The target is a DUF3291 domain-containing protein from Actinomycetes: MHLAQLNVAHLRAPAHSPEIAEFIAALGPINAISDAASGFVWRLKESNDPTETVKHPYGDLLLINFSVWETRESLWNFVYRSPHLEYLRRRREWFTRVAEPYSVMWWVPEGHIPSLEDGMSRLDLLRAKGPGPEAFTFKDFHEPS

The starting design is a 77-residue minibinder: RKFFFYNLKKFEKNPQEAIEFFFFVLDESDYGGDDDDEEIREAAEKALTVLLKSLQNGSMSKEDFIEAVEMILEQLR

A model of the two together, with the target as the first chain:
């Protein structure tokens, strides 16, 4: 089993705005770190242009990050033990607060890449029912059954 | 049980892991409620305690200590 994760963030301004430019410029270096990280499997990307954010039908100011990792520890190491932490620390410079859960994890079979629609459904499930075996968080983590 | 969350003594002994723990709690609690604010404050107190002990026992430089404290305080404003 591999660990899928999806998180959403609400941009303070359109992605091409001066206010967002430093974050957009960081996407290439950060994505290169995740791509090279131990336990990385896959991430959703729009193109080989690292500054191009994922296109989706959920709103122009919604940024979606979606990836698959071998283990809980590999994802934790990327999020909290890599240069990614600098951008997590500074998130309020580019993103507004979200008043509900914005990050979800679930297990997938090895070699399976879930769809964006499946990931958004997992976030909806987490928001509606709280953590469980099919949609969970680091704080209330569920092992594969 | 989640292995990372029950290894809190490890976070209590290491400045880098204390910062990780704080941002983990911040990330998991950052969507509202009075209970969430109390969790964030408690995590900050635990992290600052580890940082202070690390400074006092010489395992952390003054420069690193100041930077870590500024990181935590920045999130509490």
């Amino acid at each position: 089993m591999h660990l899928a994760q999806l998180n959403v963030a609400h941009l303070r301004a359109p992605a091409h705005s001066p206010e967002i430019a430093e974050f957009i410029a960081a996407l290439g270096p950060i994505n290169a770190i995740s791509d090279a990280a131990s336990g990385f499997v896959w991430r959703l990307k729009e193109s080989n242009d690292p500054t191009e954010t994922v296109k989706h039908p959920y709103g122009d100011l919604l940024l979606i990050n979606f990836s698959v990792w071998e283990t809980r520890e590999s994802l934790w190491n990327f999020v909290y033990r890599s240069p990614h932490l600098e951008y997590l620390r500074r998130r309020r410079e580019w993103f507004t607060r979200v008043a509900e859960p914005y990050s979800v994890m679930w297990w997938v079979p090895e070699g399976h890449i879930p769809s964006l629609e499946d990931g958004m459904s997992r976030l909806d499930l987490l928001r509606a029912k709280g953590p469980g075996p099919e949609a969970f968080t680091f704080k209330d983590f569920h092992e594969p059954s | 049980r989640k292995f990372f969350f029950y290894n809190l003594k490890k976070f209590e002994k290491n400045p880098q892991e204390a910062i990780e723990f704080f941002f983990f709690v911040l990330d998991e609690s950052d969507y509202g409620g009075d209970d969430d604010d109390e969790e964030i404050r408690e995590a900050a107190e635990k992290a600052l305690t580890v940082l202070l002990k690390s400074l006092q026992n010489g395992s952390m430089s003054k420069e690193d200590f100041i930077e870590a404290v500024e990181m935590i305080l920045e999130q509490l404003r």

Nothing here rests on binding measurements; every structure and outcome is a prediction. Below, Arg72 and residues numbered 76 or higher belong to the target, and all others to the binder.

The binder lays its second helix across the target's helical Trp76, Tyr80 and Leu85. The following loop reaches Arg91, Arg92, Arg97 and the target loop from Ala99 to Tyr102. The second and third helices meet Lys139 in another target loop, while the fourth lies against Arg89. Each step is compared with the reference, the best design so far.

Does Phe3 to Trp raise, lower or preserve predicted binding? Phe3, in the binder's opening loop, only grazes Arg72. The substitution preserves it, and the reference stands. Trp3 rests against Arg72 and Phe141, but extra contact at this edge seems to add little.

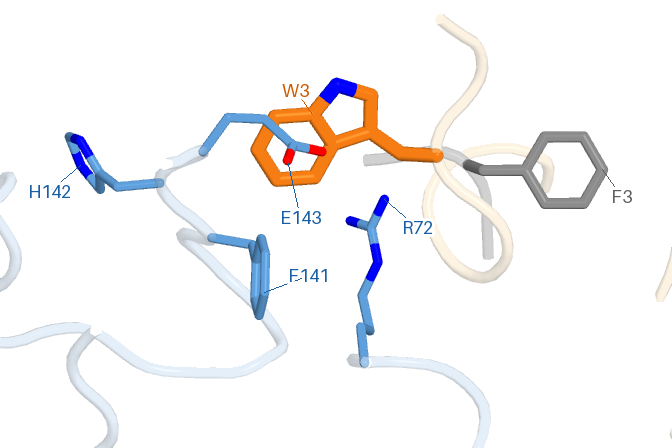
Phe3 to Trp near Arg72 and Phe141, with the old side chain gray, the new one orange and target residues blue. The close-ups each come from a single predicted structure, whose polar contacts are dashed; the text follows the consensus of the predictions, so the two can differ.

Is combining Phe4 to Ile, Asp27 to Asn, Glu28 to Leu and Tyr31 to Ile harmful or helpful? Phe4 has no steady partner, Asp27 hydrogen-bonds to Tyr80 and Tyr102, Glu28 to the Lys139 backbone, and Tyr31 lies along Ala99 to Tyr102. Harmful, the prediction suggests, so the set is dropped. No reliable binding arrangement emerges. Disturbed hydrogen bonds may be responsible, but the substitutions cannot be separated.

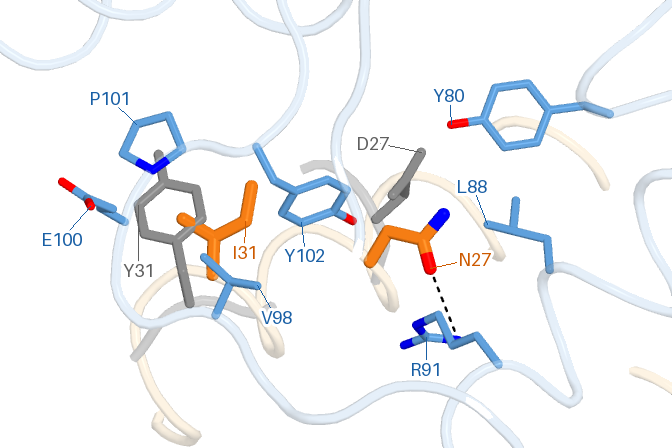
Tyr31 to Ile and Asp27 to Asn, with Tyr80, Pro101 and Tyr102.

Does Phe24 to Met give a binder at least as good as the reference? Phe24, on the second helix, sits among Trp76, Tyr80, Phe138 and Lys139. Yes, it is predicted to surpass it by far, and becomes the reference. Met24 keeps the same partners, while Glu20 gains packing on Trp76, Phe23 on Tyr80 and Glu28 on Thr137. A flexible hydrophobic chain probably fits this aromatic pocket better than a rigid ring, letting the helix settle.

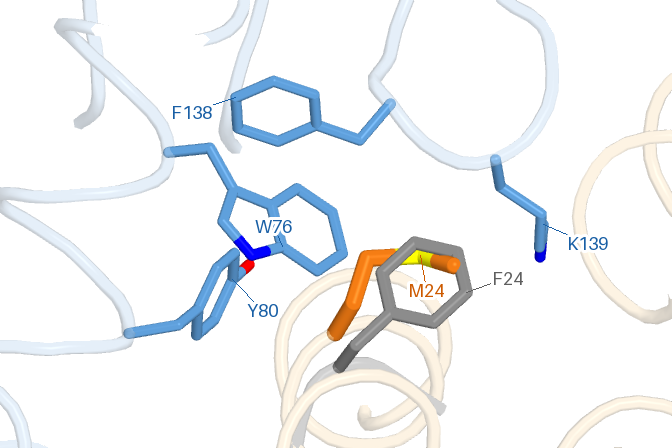
Phe24 to Met among Trp76, Tyr80, Phe138 and Lys139.

What happens to predicted binding with Glu17 to Leu, Phe23 to Tyr, Glu39 to Gln and Gln56 to Glu? Glu17 now only brushes Arg81, Phe23 rests on Tyr80, Leu85 and Arg89, Glu39 forms a salt bridge with Lys139, and Gln56 has no steady partner. It rises, and all four are carried forward. Tyr23 also reaches Leu88, Gln39 hydrogen-bonds to Lys139, and Phe4 loses a contact with that lysine. The tyrosine's wider coverage may help, though it is not tested alone.

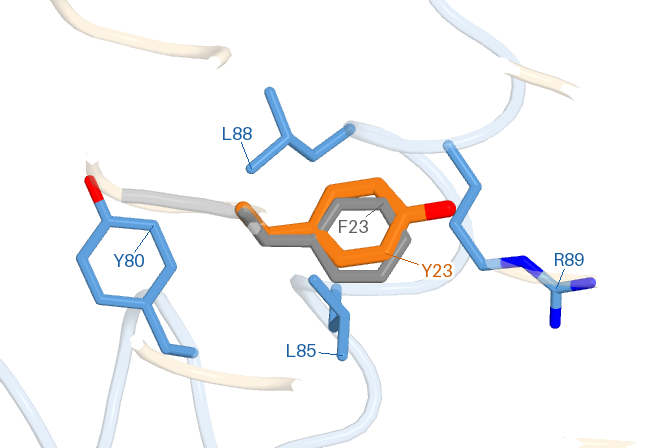
Phe23 to Tyr beside Tyr80, Leu85, Leu88 and Arg89.

Do Leu26 to Tyr, Tyr31 to Gln and Ser54 to Ala hurt or help? Leu26 leans on Arg91, Tyr31 covers Ala99 to Tyr102, and Ser54 has no regular target contact. Neither, by the prediction, and the reference is unchanged. Tyr26 hardly reaches Arg91, Gln31 keeps its partners except Tyr102, and Gln75 loses its hydrogen bonds. New links from Tyr23 to Arg89 and Asp27 to Arg91 may compensate.

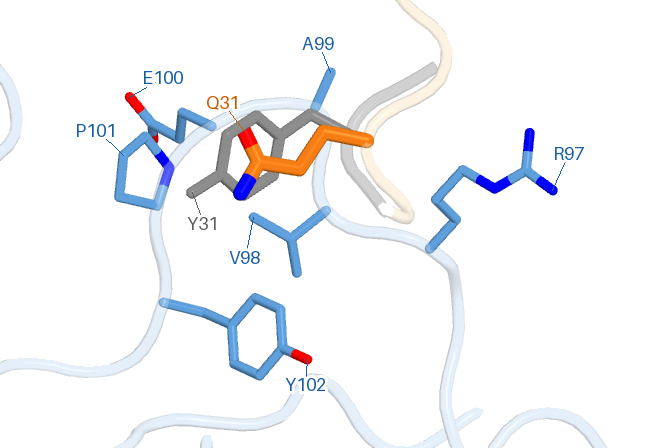
Tyr31 to Gln along the target loop from Arg97 to Tyr102.

Can a variant with Leu8 to Pro, Asp34 to Glu and Gln39 to Glu match the reference? Of these, only Gln39 holds the target, by its hydrogen bond to Lys139. Yes, it is predicted to surpass it, and takes over as the reference. Glu39 restores the salt bridge and packs against the lysine, while Phe4 gains Phe141 and Phe5 gains Trp76. The charge pair may contribute, as may Pro8 repositioning the opening loop without touching the target itself.

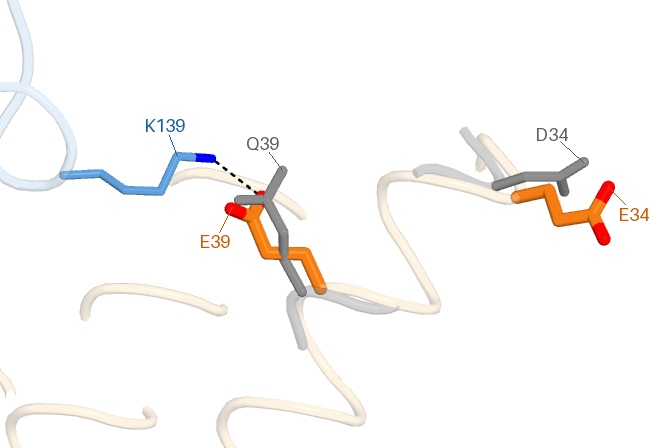
Gln39 to Glu and Asp34 to Glu, with Lys139.

Which way do Glu20 to Asp, Phe21 to Glu and Gln75 to Glu move predicted binding? Glu20 hydrogen-bonds to Trp76, packs on it, Tyr80 and Arg81, and pairs with Arg81's charge. Phe21 grazes Trp76, and Gln75 hydrogen-bonds to Arg91 and the Arg89 backbone. They lower it sharply and are discarded. Asp20 keeps the salt bridge but loses the hydrogen bond, Glu75 pairs with Arg89, and Tyr23 slips off Tyr80 and Leu88. Added negative charge apparently cannot make up for poorer fit.

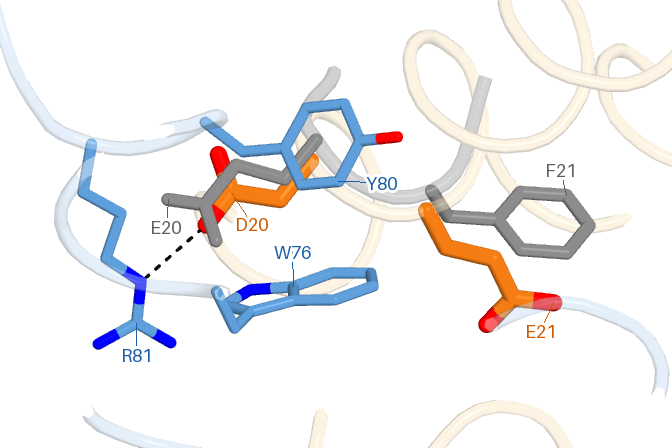
Glu20 to Asp and Phe21 to Glu near Trp76, Tyr80 and Arg81.

Is Tyr31 to Asp harmful or helpful? This loop tyrosine spans Ala99, Glu100, Pro101 and Tyr102. Harmful, according to the prediction, so Tyr31 stays. Asp31 reaches only Ala99. It is probably too short to cover the loop, and its charge may sit poorly near Glu100; the longer, neutral glutamine kept most of that coverage.

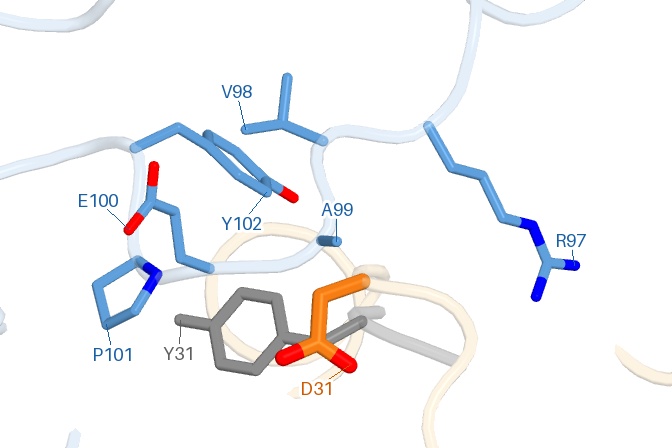
Tyr31 to Asp beside Ala99, Glu100, Pro101 and Tyr102.

Does a design with Glu20 to Met, Met24 to Tyr and Asp30 to Gln keep up with the reference? Glu20 links Trp76 and Arg81, Met24 fills the aromatic pocket, and Asp30 forms salt bridges with Arg91, Arg92 and Arg97. No, it is predicted to fall far short and is set aside. Its placement on the target is uncertain. Lost charge pairs and a ring back in the pocket are both plausible causes.

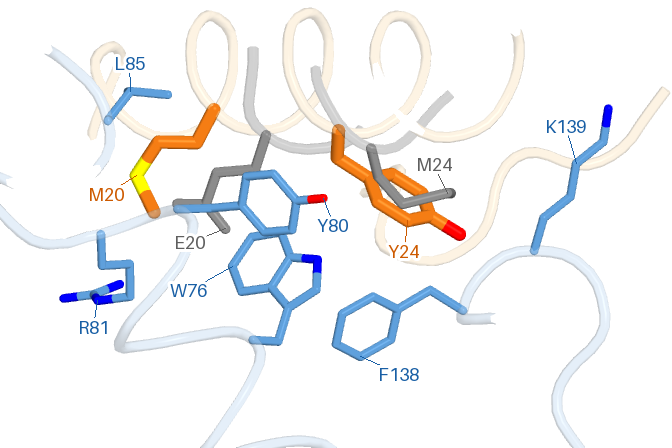
Met24 to Tyr and Glu20 to Met, with Trp76, Tyr80, Arg81 and Phe138.

Does Glu28 to Leu alone raise, lower or preserve predicted binding? Glu28, on the second helix, lies against Thr137 to Lys139 and hydrogen-bonds to the backbone of Phe138 and Lys139. It lowers it greatly, so Glu28 stays. The complex has no dependable arrangement. Leucine's side chain cannot accept hydrogen bonds, which probably leaves the target's backbone without a partner.

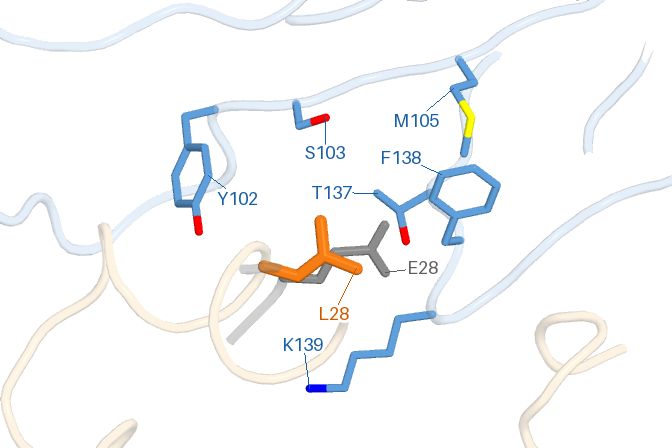
Glu28 to Leu near Thr137, Phe138 and Lys139.

Are Ser29 to Glu, Glu39 to Gly and Gln75 to Trp a help or a hindrance? Ser29 hydrogen-bonds to Lys139, Glu39 pairs with it, and Gln75 holds Arg89 and Arg91. A large hindrance, the prediction says, and none is kept. Glu29 takes over the salt bridge, but Gly39 and Trp75 have no steady partners, and Tyr23 and Leu26 lose Leu88 and Arg91 respectively. Glycine may also loosen the third helix.

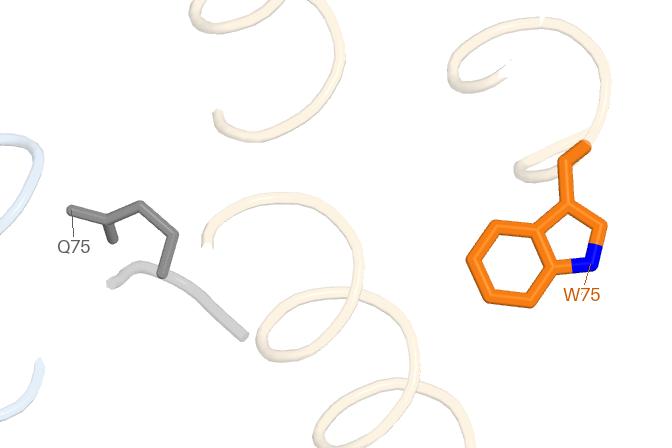
Gln75 to Trp, with the old binder laid onto the new pose and no target residue close enough to be drawn.

With Leu26 to Asp, Ser29 to Asp and Gln75 to Tyr, does the binder clear the bar set by the reference? Leu26 rests on Arg91, Ser29 hydrogen-bonds to Lys139, and Gln75 to Arg89 and Arg91. No, it is predicted to miss by a wide margin and is dropped. Asp26 pairs with Arg91 and Asp29 with Lys139, yet Tyr75 finds no stable contact, Tyr23 leaves Leu88 and Phe4 leaves Phe141. The lost packing and hydrogen bonds seem to outweigh the new salt bridges.

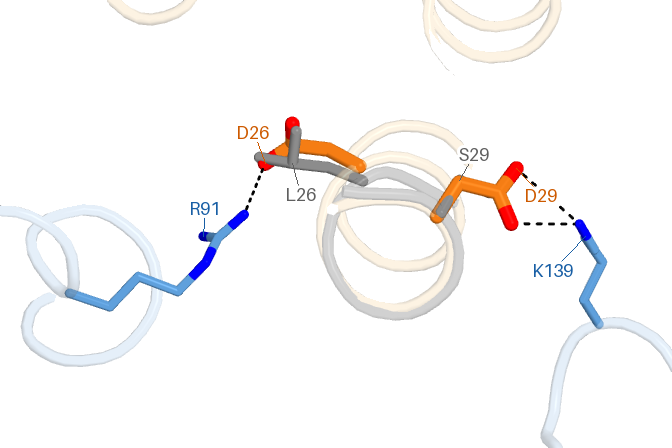
Ser29 to Asp and Leu26 to Asp, with Lys139 and Arg91.

How does predicted binding respond to Met24 to Tyr, Glu70 to Tyr and Gln75 to Tyr? Met24 occupies the pocket by Trp76, Glu70 has no steady partner, and Gln75 bonds to Arg89 and Arg91. It drops steeply, and the reference stands. No convincing placement is found. Tyr24 may crowd a pocket where methionine already outdoes phenylalanine, though Tyr75 also appears in another large loss.

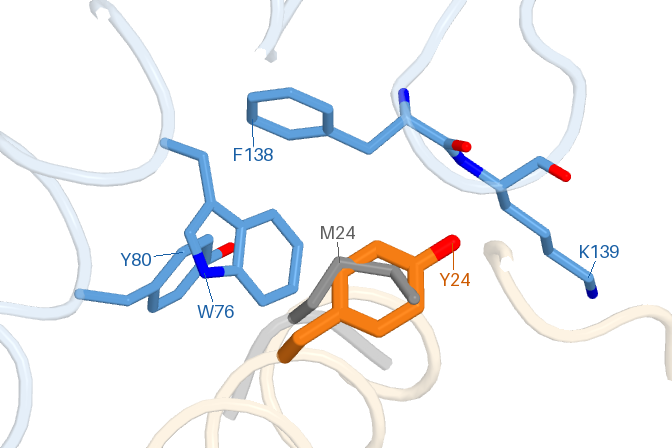
Met24 to Tyr among Trp76, Tyr80, Phe138 and Lys139.

Is the set of Glu20 to Asp, Ser29 to Thr, Glu39 to His and Glu74 to Val harmful or helpful? The glutamates pair with Arg81, Lys139 and Arg89 respectively, and Ser29 hydrogen-bonds to Lys139. Very harmful, by the prediction, so it is not kept. His39 and Val74 lose their partners, Thr29 merely rests on Lys139, and Asp20 keeps Arg81 but gives up Tyr80 and the hydrogen bond to Trp76. The damage is probably shared.

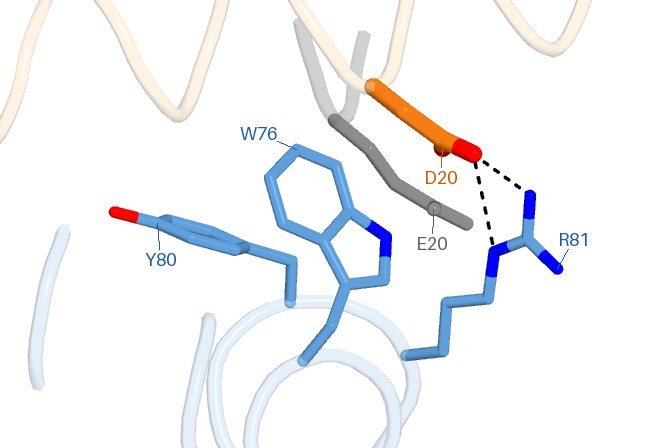
Glu20 to Asp beside Trp76, Tyr80 and Arg81.

Is the Asp30 to Lys variant at least as good as the reference? Asp30, in the loop after the second helix, pairs with Arg91, Arg92 and Arg97. No, its predicted binding is far weaker, so Asp30 stays. Lys30 puts a positive charge beside Arg91 and Arg92, and Tyr23, Leu26 and Tyr31 each lose some packing. Attraction has likely turned to repulsion, unsettling the neighbors too.

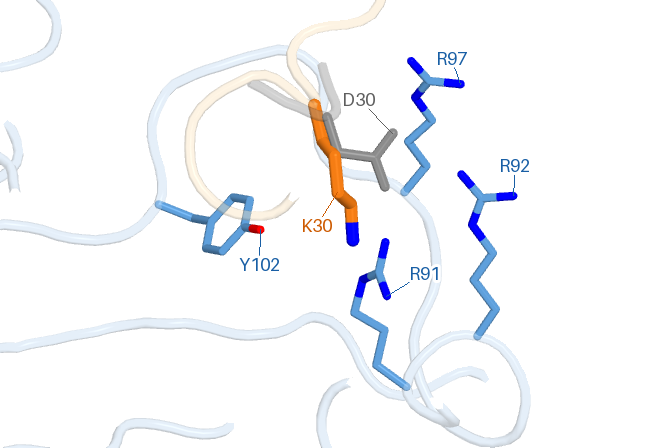
Asp30 to Lys near Arg91, Arg92 and Arg97.

Do Glu20 to Gly, Tyr23 to Leu, Asp30 to Ser and Glu39 to Arg strengthen, weaken or preserve predicted binding? The acidic residues pair with Arg81, the cluster around Arg91, and Lys139, while Tyr23 covers Tyr80, Leu85, Leu88 and Arg89. They weaken it greatly and are discarded. The binder has no trustworthy position, plausibly because so much charge pairing disappears at once.

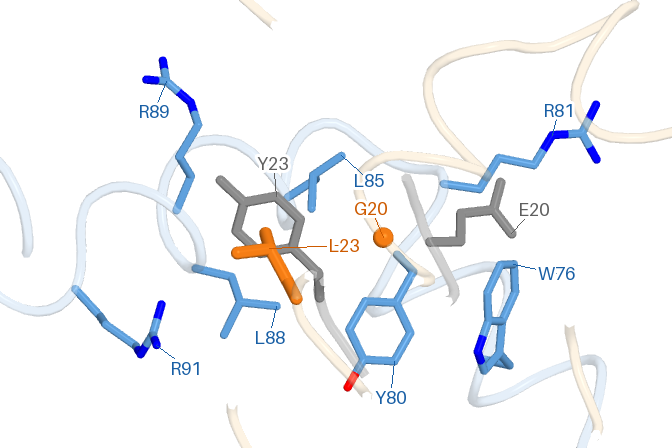
Tyr23 to Leu and Glu20 to Gly, with Trp76, Tyr80, Arg81, Leu85 and Leu88.

Do Gly32 to Gln, Glu39 to Gln and Glu74 to Gln do harm or good? Gly32 skims Arg97, Glu39 pairs with Lys139, and Glu74 with Arg89. Considerable harm, the prediction suggests, and the reference holds. Gln32 still only skims Arg97, Gln39 hydrogen-bonds to Lys139, and Gln74 lets go of Arg89. Since Gln39 appears in an earlier improvement, the lost Arg89 salt bridge or reduced loop flexibility seems the likelier cause.

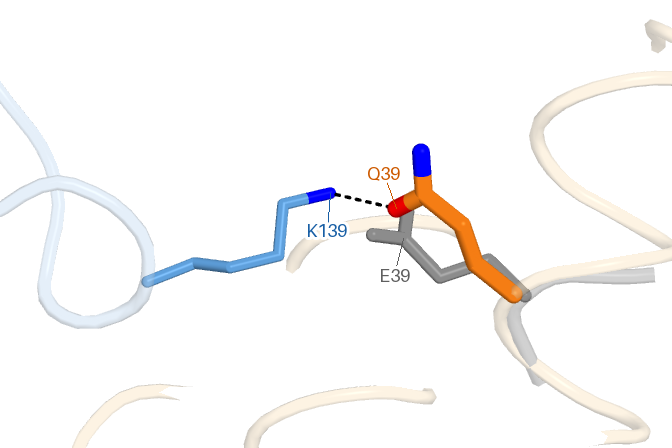
Glu39 to Gln beside Lys139.

Does a variant with Phe5 to Tyr, Tyr23 to His, Glu28 to Arg and Gln75 to Arg measure up to the reference? Phe5 rests on Trp76 and Phe138, Tyr23 on the patch around Leu85, Glu28 binds the backbone at Lys139, and Gln75 holds Arg89 and Arg91. No, it is predicted to fall far short and is dropped. Its binding arrangement is unresolved. Losing Glu28 and bringing arginines toward a positive surface are likely contributors.

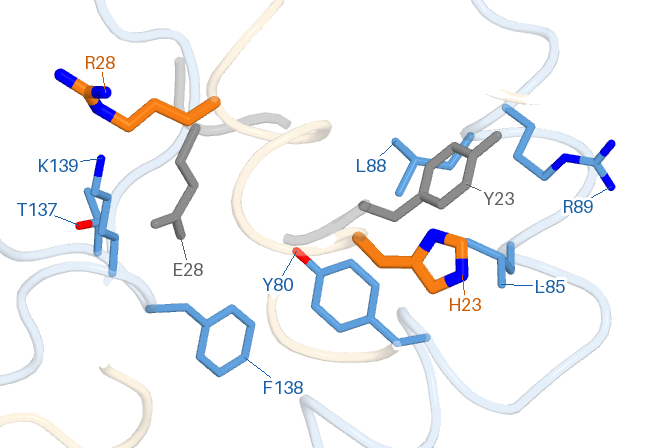
Glu28 to Arg and Tyr23 to His, with Tyr80, Leu85, Arg89, Phe138 and Lys139.

The best design overall carries Leu8 to Pro, Glu17 to Leu, Phe23 to Tyr, Phe24 to Met, Asp34 to Glu and Gln56 to Glu. It has a confidently modelled interface and is predicted to bind far better than the start.

Its sequence is: RKFFFYNPKKFEKNPQLAIEFFYMVLDESDYGGEDDDEEIREAAEKALTVLLKSLENGSMSKEDFIEAVEMILEQLR

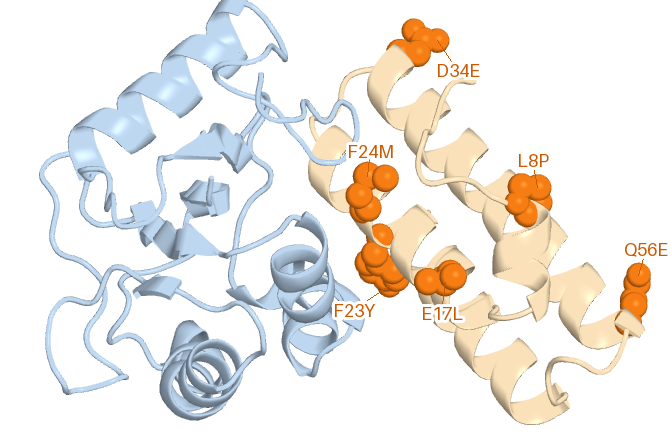
The whole final complex, with the target pale blue, the binder pale orange and side chains that differ from the start as orange spheres.

What does this target want from a binder? The predictions favor a helix that fits its aromatic patch closely, flanked by acidic side chains facing its arginines and lysine. Single substitutions give the clearest guidance: flexible, hydrophobic Met24 in the pocket of Trp76, Tyr80 and Phe138; Glu28 accepting hydrogen bonds from the backbone at Phe138 and Lys139; negative Asp30 among Arg91, Arg92 and Arg97; and a side chain long enough to cover Ala99 to Pro101, such as Tyr31.

Combined substitutions point, less firmly, to Glu20 reaching both Trp76 and Arg81, aromatic Tyr23 over Leu85 and Leu88, Asp27 bonding to Tyr80 and Tyr102, Glu39 at Lys139, and Glu74 and Gln75 at Arg89. The predictions argue against a ring at position 24, a hydrophobic replacement at 28, a positive charge at 30, a short acid at 31, and new salt bridges gained at the expense of existing packing and hydrogen bonds.